# Mutating a minibinder against a Bacillaceae ABM domain protein

The target is an ABM domain-containing protein from Bacillaceae, possibly one domain of a larger chain. Its binding site combines a helical surface with a neighbouring strand.

Target sequence: MFVVNASFETEKKFEERLKQKAKKNKTEIEEAKGNLSFECWKKDSADKVEYIFVSKWEEKQFFQAWISREEHVNEHKEANKKKTKAFSEAMEIKKTLRFYEAVEEDILS

Starting binder, 68 residues: QNEEEEELELRVIAYDIAYKLGRRFRARGNIEAAGTFFTLLEMLENESEDVEEILRELLAAYRRFRGQ

Predicted complex (target, then binder):
Amino acid sequence: MFVVNASFETEKKFEERLKQKAKKNKTEIEEAKGNLSFECWKKDSADKVEYIFVSKWEEKQFFQAWISREEHVNEHKEANKKKTKAFSEAMEIKKTLRFYEAVEEDILS
Amino acid sequence: QNEEEEELELRVIAYDIAYKLGRRFRARGNIEAAGTFFTLLEMLENESEDVEEILRELLAAYRRFRGQ
């Protein structure tokens, strides 16, 4: 089992962007081949909000197929045309990706 | 000059490389390679990621997958 943790932190005034991203990702990821689950967790602090997208996959290759799908390539094609401006806007949201493999239960016993 | 502008320019260059390599290997049907490059591309959208480290990872990935 391969696990992806995608963290998005931003100022509270931009929270609606994270909500819409979570809705879109939930639909797309839950339909993807080899996806086992999608969960979205929220943390509020004084000035910021964080959304964490946790997706579990049967194997890493299913995540790799999902992240490289034609629709996603096309989204980056448009962003690539506006490189510097797209990066300035993206920096309003701090994104962190972390990857994990599940430890087998027989090891935990 | 400033180091922030140079870092942003480097991120744009790395993004372009990651996108082009990801698209190239996707067209060849190498999903492992395509997924590797598009994952690196997603990491470049983050201020918290060291762009020089990502560039090193891009080079290593290219060396691993070239000829496939």

All structures and effects on binding described here are computed, not measured. Each variant is compared with its parent, the best design so far. Residues belong to the binder unless identified as the target's.

## Glu47Ser

What happens when a loop glutamate becomes serine?

Prediction: The mutation is expected to enhance affinity. Glu47 has no steady partner, whereas serine grazes target Met91, Lys94 and Lys95. A small, neutral side chain may fit more easily beside the strand. This variant becomes the parent.

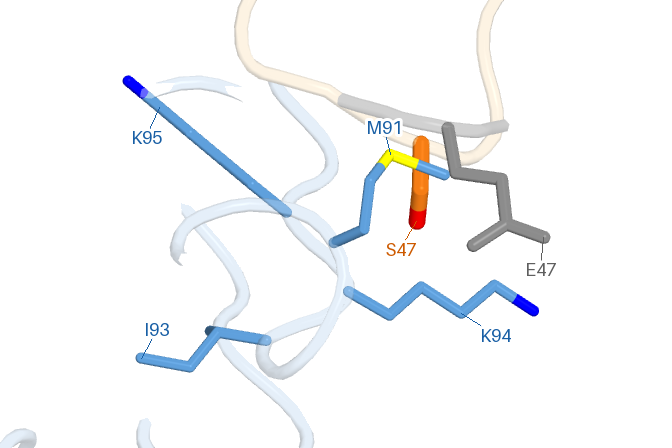
Glu47Ser near target Met91, Ile93, Lys94 and Lys95, with the old side chain gray, the new one orange and target residues blue. Here and below, any dashes link polar atoms that lie close in one sampled model; the description keeps to bonds found in a majority of the models.

## Glu45Phe

How does an aromatic ring compare with an acid here?

Prediction: Predicted affinity increases. A salt bridge to target Lys95 gives way to packing against target Phe87 and Ala90, plausibly burying nonpolar surface. Asn46 also gains a hydrogen bond to the backbone of target Leu97. Phe45 is kept.

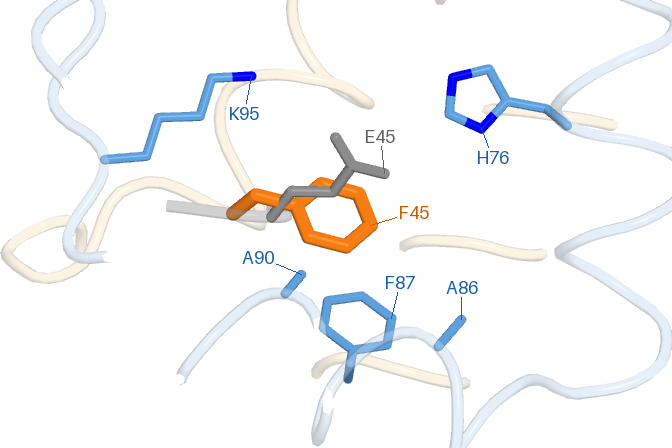
Glu45Phe with target His76, Ala86, Phe87, Ala90 and Lys95.

## Asn46Ser

What does a shorter polar side chain do in the loop?

Prediction: This variant is expected to be a weaker binder. Asparagine rests against target Thr96 and Leu97 and bonds to the latter's backbone. Serine bonds to the backbone of target Lys95 instead, perhaps lacking the reach this pose needs. Asn46 stays.

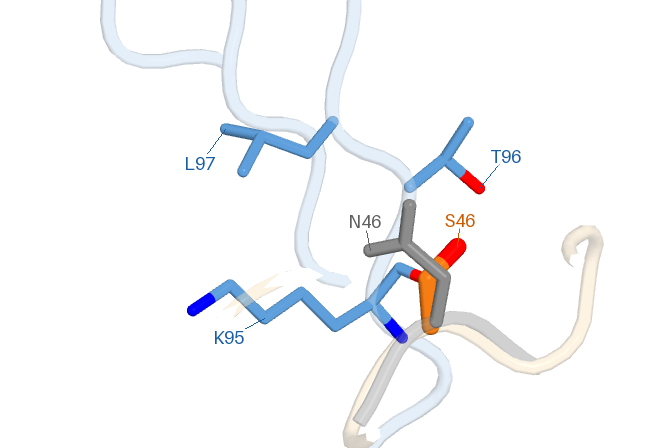
Asn46Ser with target Lys95, Thr96 and Leu97.

## Leu8Ile + Ser47Pro

What follows from isoleucine in the first helix and proline in the loop?

Prediction: Predicted affinity decreases. Position 8 loses its packing against target Phe87. Proline touches target Met91 and Lys94 but loses serine's backbone hydrogen bond with target Lys95. Its rigidity and missing amide hydrogen may matter, though either mutation could be responsible. Neither is kept.

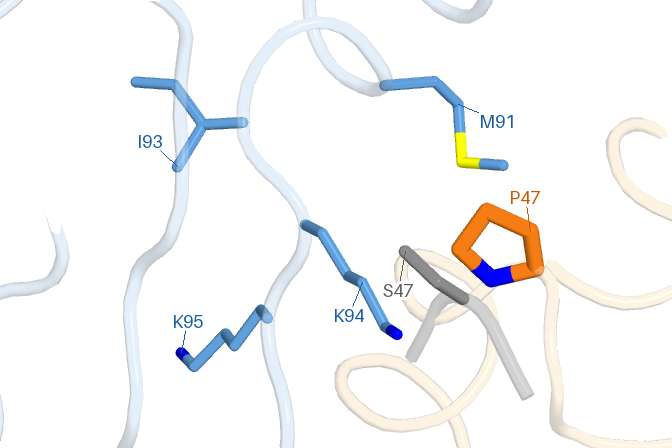
Ser47Pro with target Met91, Ile93, Lys94 and Lys95.

## Leu41Val + Ser48Gly

How does the binder respond to smaller residues at these positions?

Prediction: It is more likely to bind, by the model. Valine retains leucine's contact with target His76, and glycine brushes target Lys94 and Lys95 where serine had no steady partner. Tyr19 gains a hydrogen bond to the backbone of target Val73, although Asn46 loses its bond to target Leu97. A more flexible loop may let the interface resettle, but the mutations are not separated. Both carry forward.

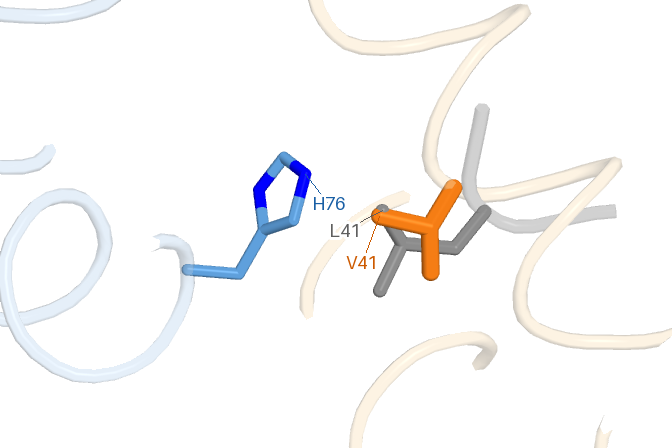
Leu41Val beside target His76.

## Arg11Val + Arg26Met + Glu32Lys + Ser47Arg

What comes of redistributing the binder's charges?

Prediction: Predicted affinity decreases sharply. Val11 keeps target Phe87 but loses target Met91, and Met26 loses arginine's hydrogen bond to the backbone of target Ser68. Position 32 remains peripheral. Arg47 approaches target Lys48, possibly adding repulsion to these losses. The parent stands.

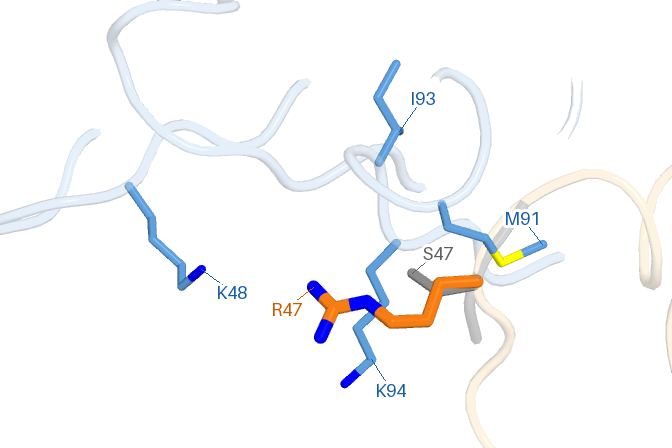
Ser47Arg with target Lys48, Met91, Ile93 and Lys94.

## Asn46Ser with Val41 and Gly48

How does this serine fare in the current parent?

Prediction: Predicted affinity is about unchanged. Serine stays against target Lys95 but gives up asparagine's hydrogen bonds to that residue and the backbone of target Ala90. This parent already lacks the bond to target Leu97, which may explain why the earlier penalty disappears. Asn46 remains.

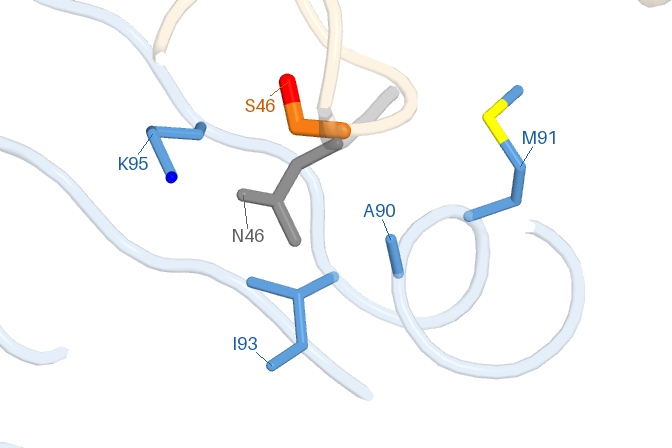
Asn46Ser with target Ala90, Met91, Ile93 and Lys95.

## Tyr19Met + Glu32Gly

What if methionine and glycine enter the helices?

Prediction: The variant is far less likely to bind, by the model. It has no reliable placement, so its contacts cannot be read. Methionine lacks the ring that Tyr19 lays against target Val73, His76 and Lys77, while glycine may destabilize the second helix. Both are dropped.

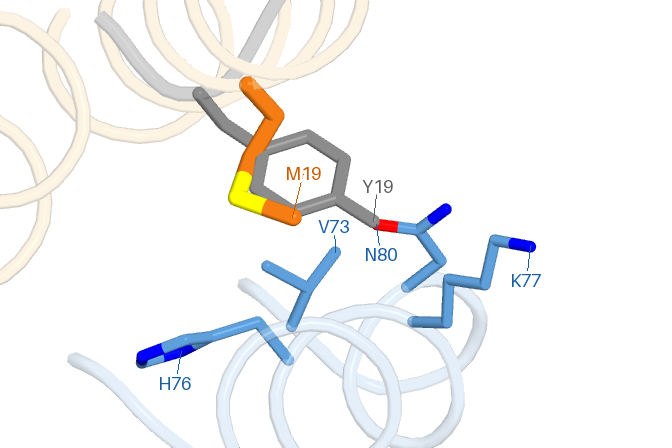
Tyr19Met with target Val73, His76, Lys77 and Asn80.

## Val12Lys + Phe45Glu + Ser47Met + Ile54Val

What is the net effect of these helix and loop mutations?

Prediction: Affinity is expected to stay similar. Glu45 trades the ring's broad packing for a salt bridge with target Lys95. Met47 forms backbone hydrogen bonds with target Ala90 and Lys95, Lys12 retains contact with target Phe87, and position 54 stays off the interface. Gains and losses may cancel. The parent is retained.

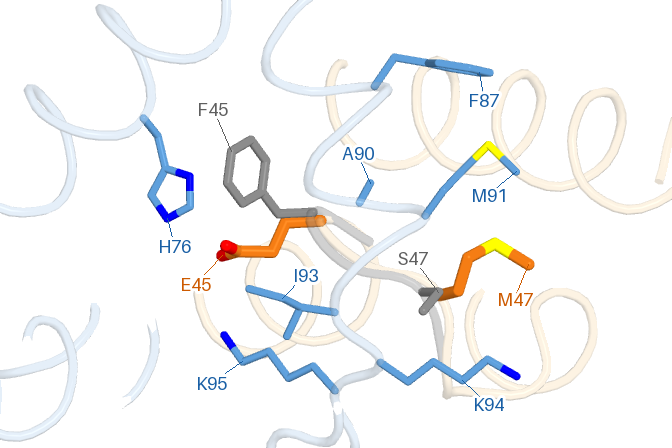
Ser47Met and Phe45Glu with target His76, Phe87, Ala90, Met91 and Lys95.

## Gln1Met

Does the first residue's identity matter?

Prediction: Predicted affinity holds roughly steady. Neither glutamine nor methionine makes a lasting target contact, which fits the outcome. Gln1 stays.

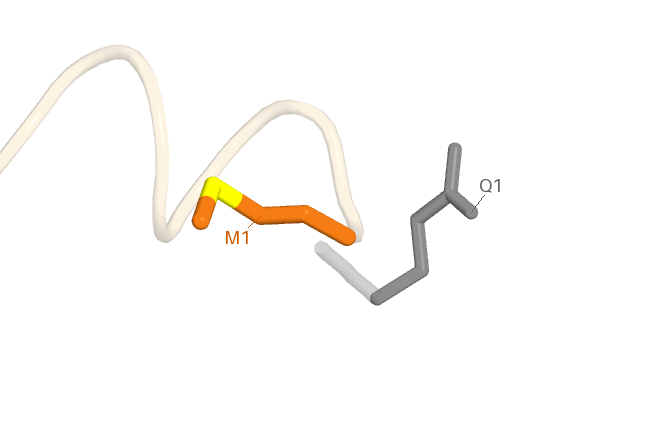
Gln1Met, with the old binder laid onto the new pose and no target residue close enough to draw.

## Tyr19Ile

How does a branched aliphatic side chain compare with tyrosine?

Prediction: The mutation is expected to reduce affinity greatly. Isoleucine touches target His76 and Asn80 but loses the packing against target Val73 and Lys77, along with the hydrogen bond to the former's backbone. This suggests the site favors a broad ring with a hydroxyl, which methionine also lacks. Tyr19 is retained.

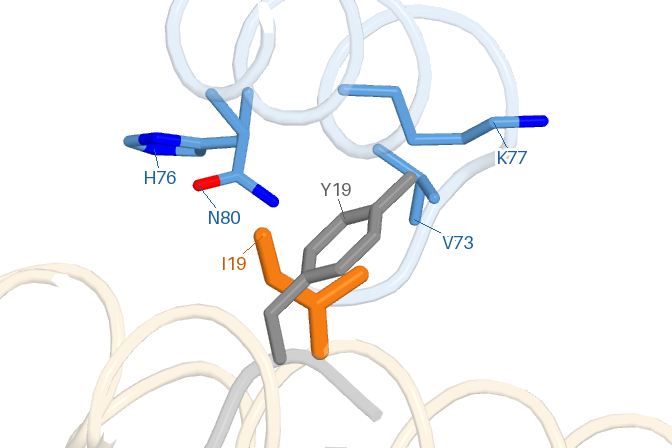
Tyr19Ile with target Val73, His76, Lys77 and Asn80.

## Val12Tyr + Tyr15Gln + Phe45Met + Asn46Val

What happens when the aromatic residues are rearranged?

Prediction: A much weaker binder is expected. Gln15 still bonds to target His76 but loses tyrosine's packing against target Asn80 and Phe87. Met45 finds no steady partner, Tyr12 only skims the surface, and Val46 loses asparagine's hydrogen bonds. Lost aromatic packing is a plausible cause, though no mutation is isolated. None is kept.

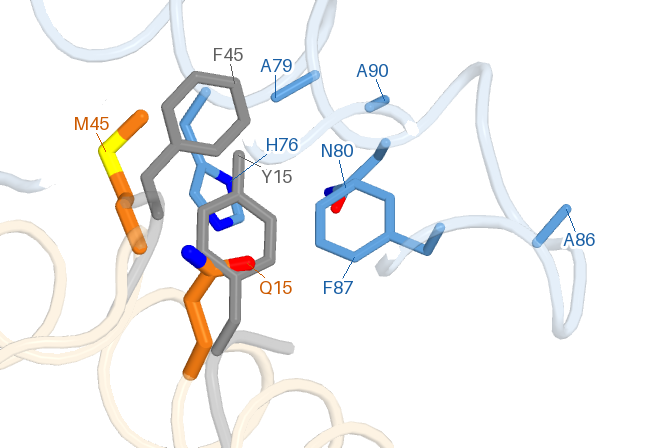
Tyr15Gln and Phe45Met with target His76, Ala79, Asn80, Ala86, Phe87 and Ala90.

## Asp16Gln + Glu42Leu

What does replacing these acids with neutral residues do?

Prediction: Predicted affinity decreases steeply. Glu42 hydrogen-bonds to target His72 and His76 and forms a salt bridge with target Lys95. Leucine offers only packing, against target Ile67 and Leu97. Losing that polar network probably matters, but Gln16 also loses aspartate's bond to target Asn80. The parent stays.

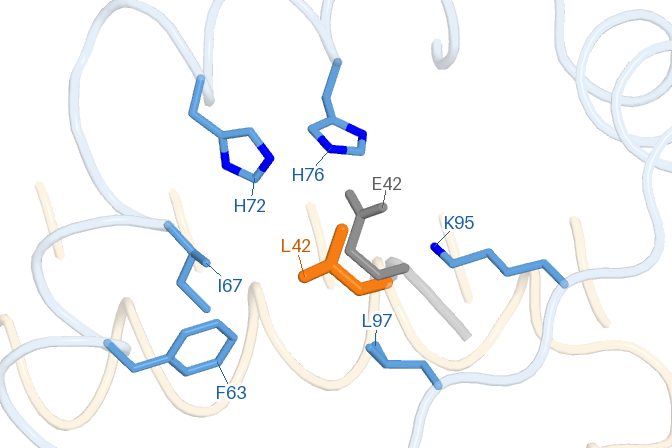
Glu42Leu with target Ile67, His72, His76, Lys95 and Leu97.

## Phe45Glu

How does this glutamate behave on its own?

Prediction: It is expected to reduce affinity substantially. Phenylalanine covers target His76, Ala79, Ala86, Phe87 and Ala90, a mostly nonpolar patch that glutamate scarcely reaches. No salt bridge to target Lys95 appears this time, so the companion mutations in the earlier variant may have compensated by repositioning the loop. Phe45 remains.

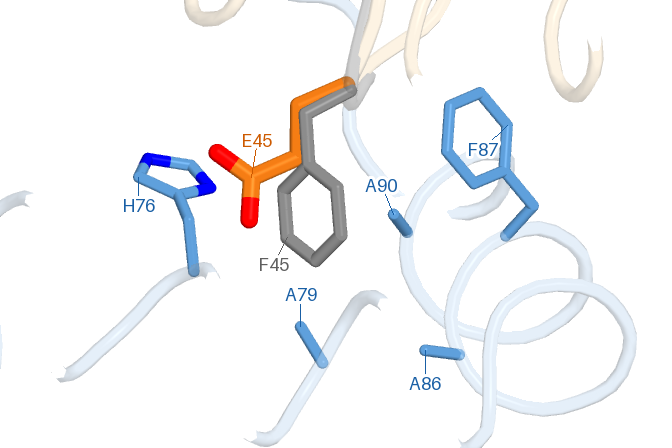
Phe45Glu with target His76, Ala79, Ala86, Phe87 and Ala90.

## Asn46Ser + Arg66Lys

What if the loop serine comes with a lysine near the chain's end?

Prediction: The variant is about as likely to bind, by the model. Ser46 again keeps contact with target Lys95 without asparagine's hydrogen bonds, which seem dispensable in this parent. Neither residue at position 66 engages the target. The pair is not adopted.

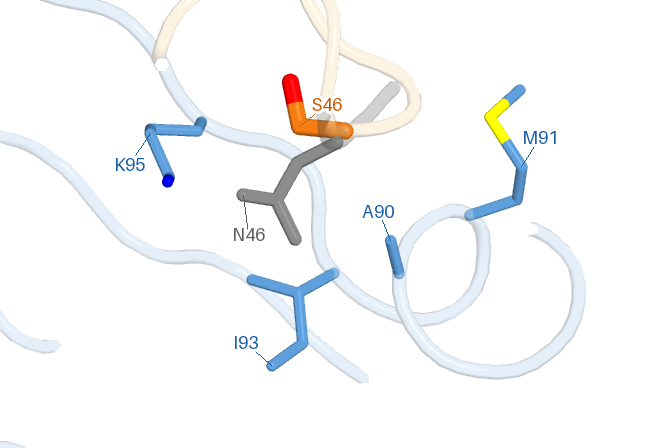
Asn46Ser near target Ala90, Met91, Ile93 and Lys95.

## Val12Ile + Asp16Ser + Asn46Ser + Ile54Val

How does the same serine fare alongside these helix mutations?

Prediction: This variant is expected to be a stronger binder. Ile12, like valine, lies against target Lys83 and Phe87, while position 16 switches its hydrogen bond from target Asn80 to target Lys83. Ser46 touches target Lys95, and Val54 makes no steady contact. Tyr15 gains a hydrogen bond to target Asn80, and Tyr19 to the backbone of target Lys77. The first helix may therefore sit better, though no single mutation can take credit. All four carry forward.

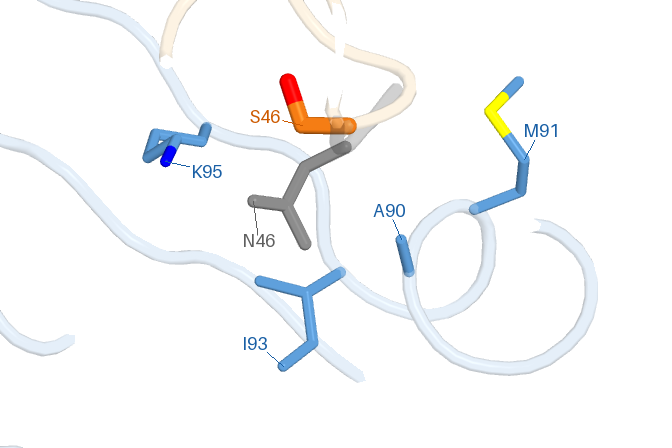
Asn46Ser beside target Ala90, Met91, Ile93 and Lys95.

## Leu44Asn

What does a polar amide do at the end of the second helix?

Prediction: Predicted affinity decreases markedly. Both side chains only graze the target around its Phe87, so their direct contacts do not explain the result. Elsewhere, Arg11 loses target Phe87, and Tyr15 and Tyr19 lose their newly gained bonds. Leucine may support the binder's own fold, and it stays.

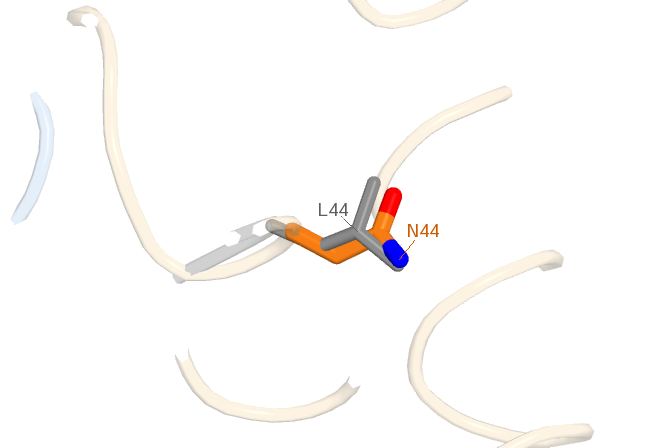
Leu44Asn, with no target residue close enough to draw.

## Ser16Asp

What happens when aspartate returns?

Prediction: Little change in affinity is expected. The hydrogen bond to target Lys83 becomes a salt bridge, while Tyr15 loses its bond to target Asn80 and Tyr19 its packing there. These shifts may offset each other. Ser16 remains.

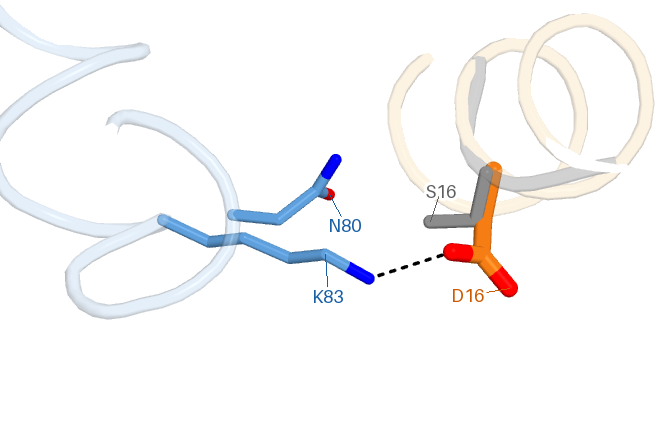
Ser16Asp with target Asn80 and Lys83.

## The final design and what the target favors

The best design carries Val12Ile + Asp16Ser + Leu41Val + Glu45Phe + Asn46Ser + Glu47Ser + Ser48Gly + Ile54Val. It is expected to be a much stronger binder than the start, and its interface is predicted with confidence.

Final sequence: QNEEEEELELRIIAYSIAYKLGRRFRARGNIEAAGTFFTLVEMLFSSGEDVEEVLRELLAAYRRFRGQ

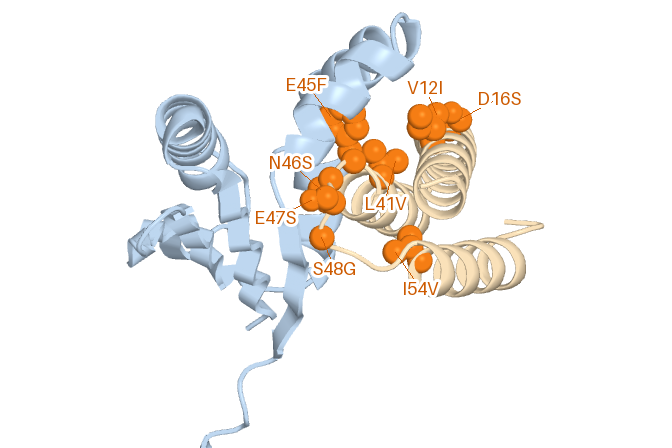
The final complex, with the target pale blue, the binder pale orange and side chains that differ from the start as orange spheres.

The predictions favor aromatic side chains against the target's helical surface. Single mutations support Tyr19, beside target Val73, His76 and Lys77, and Phe45, on the patch around target Phe87 and Ala90. Combined mutations suggest keeping Tyr15 against target His76, Asn80 and Phe87, acidic Glu42 among target His72, His76 and Lys95, and the long arginines at 11 and 26.

Beside the strand, they favor a loop of small residues, with Ser47 available for backbone hydrogen bonding. Position 16 accepts serine or aspartate, while serine at 46 depends on its context. They disfavor aliphatic replacements for Tyr19, asparagine in place of hydrophobic Leu44, and an uncompensated charge at 45. Proline and arginine at 47 also look risky, though each appears only alongside other mutations.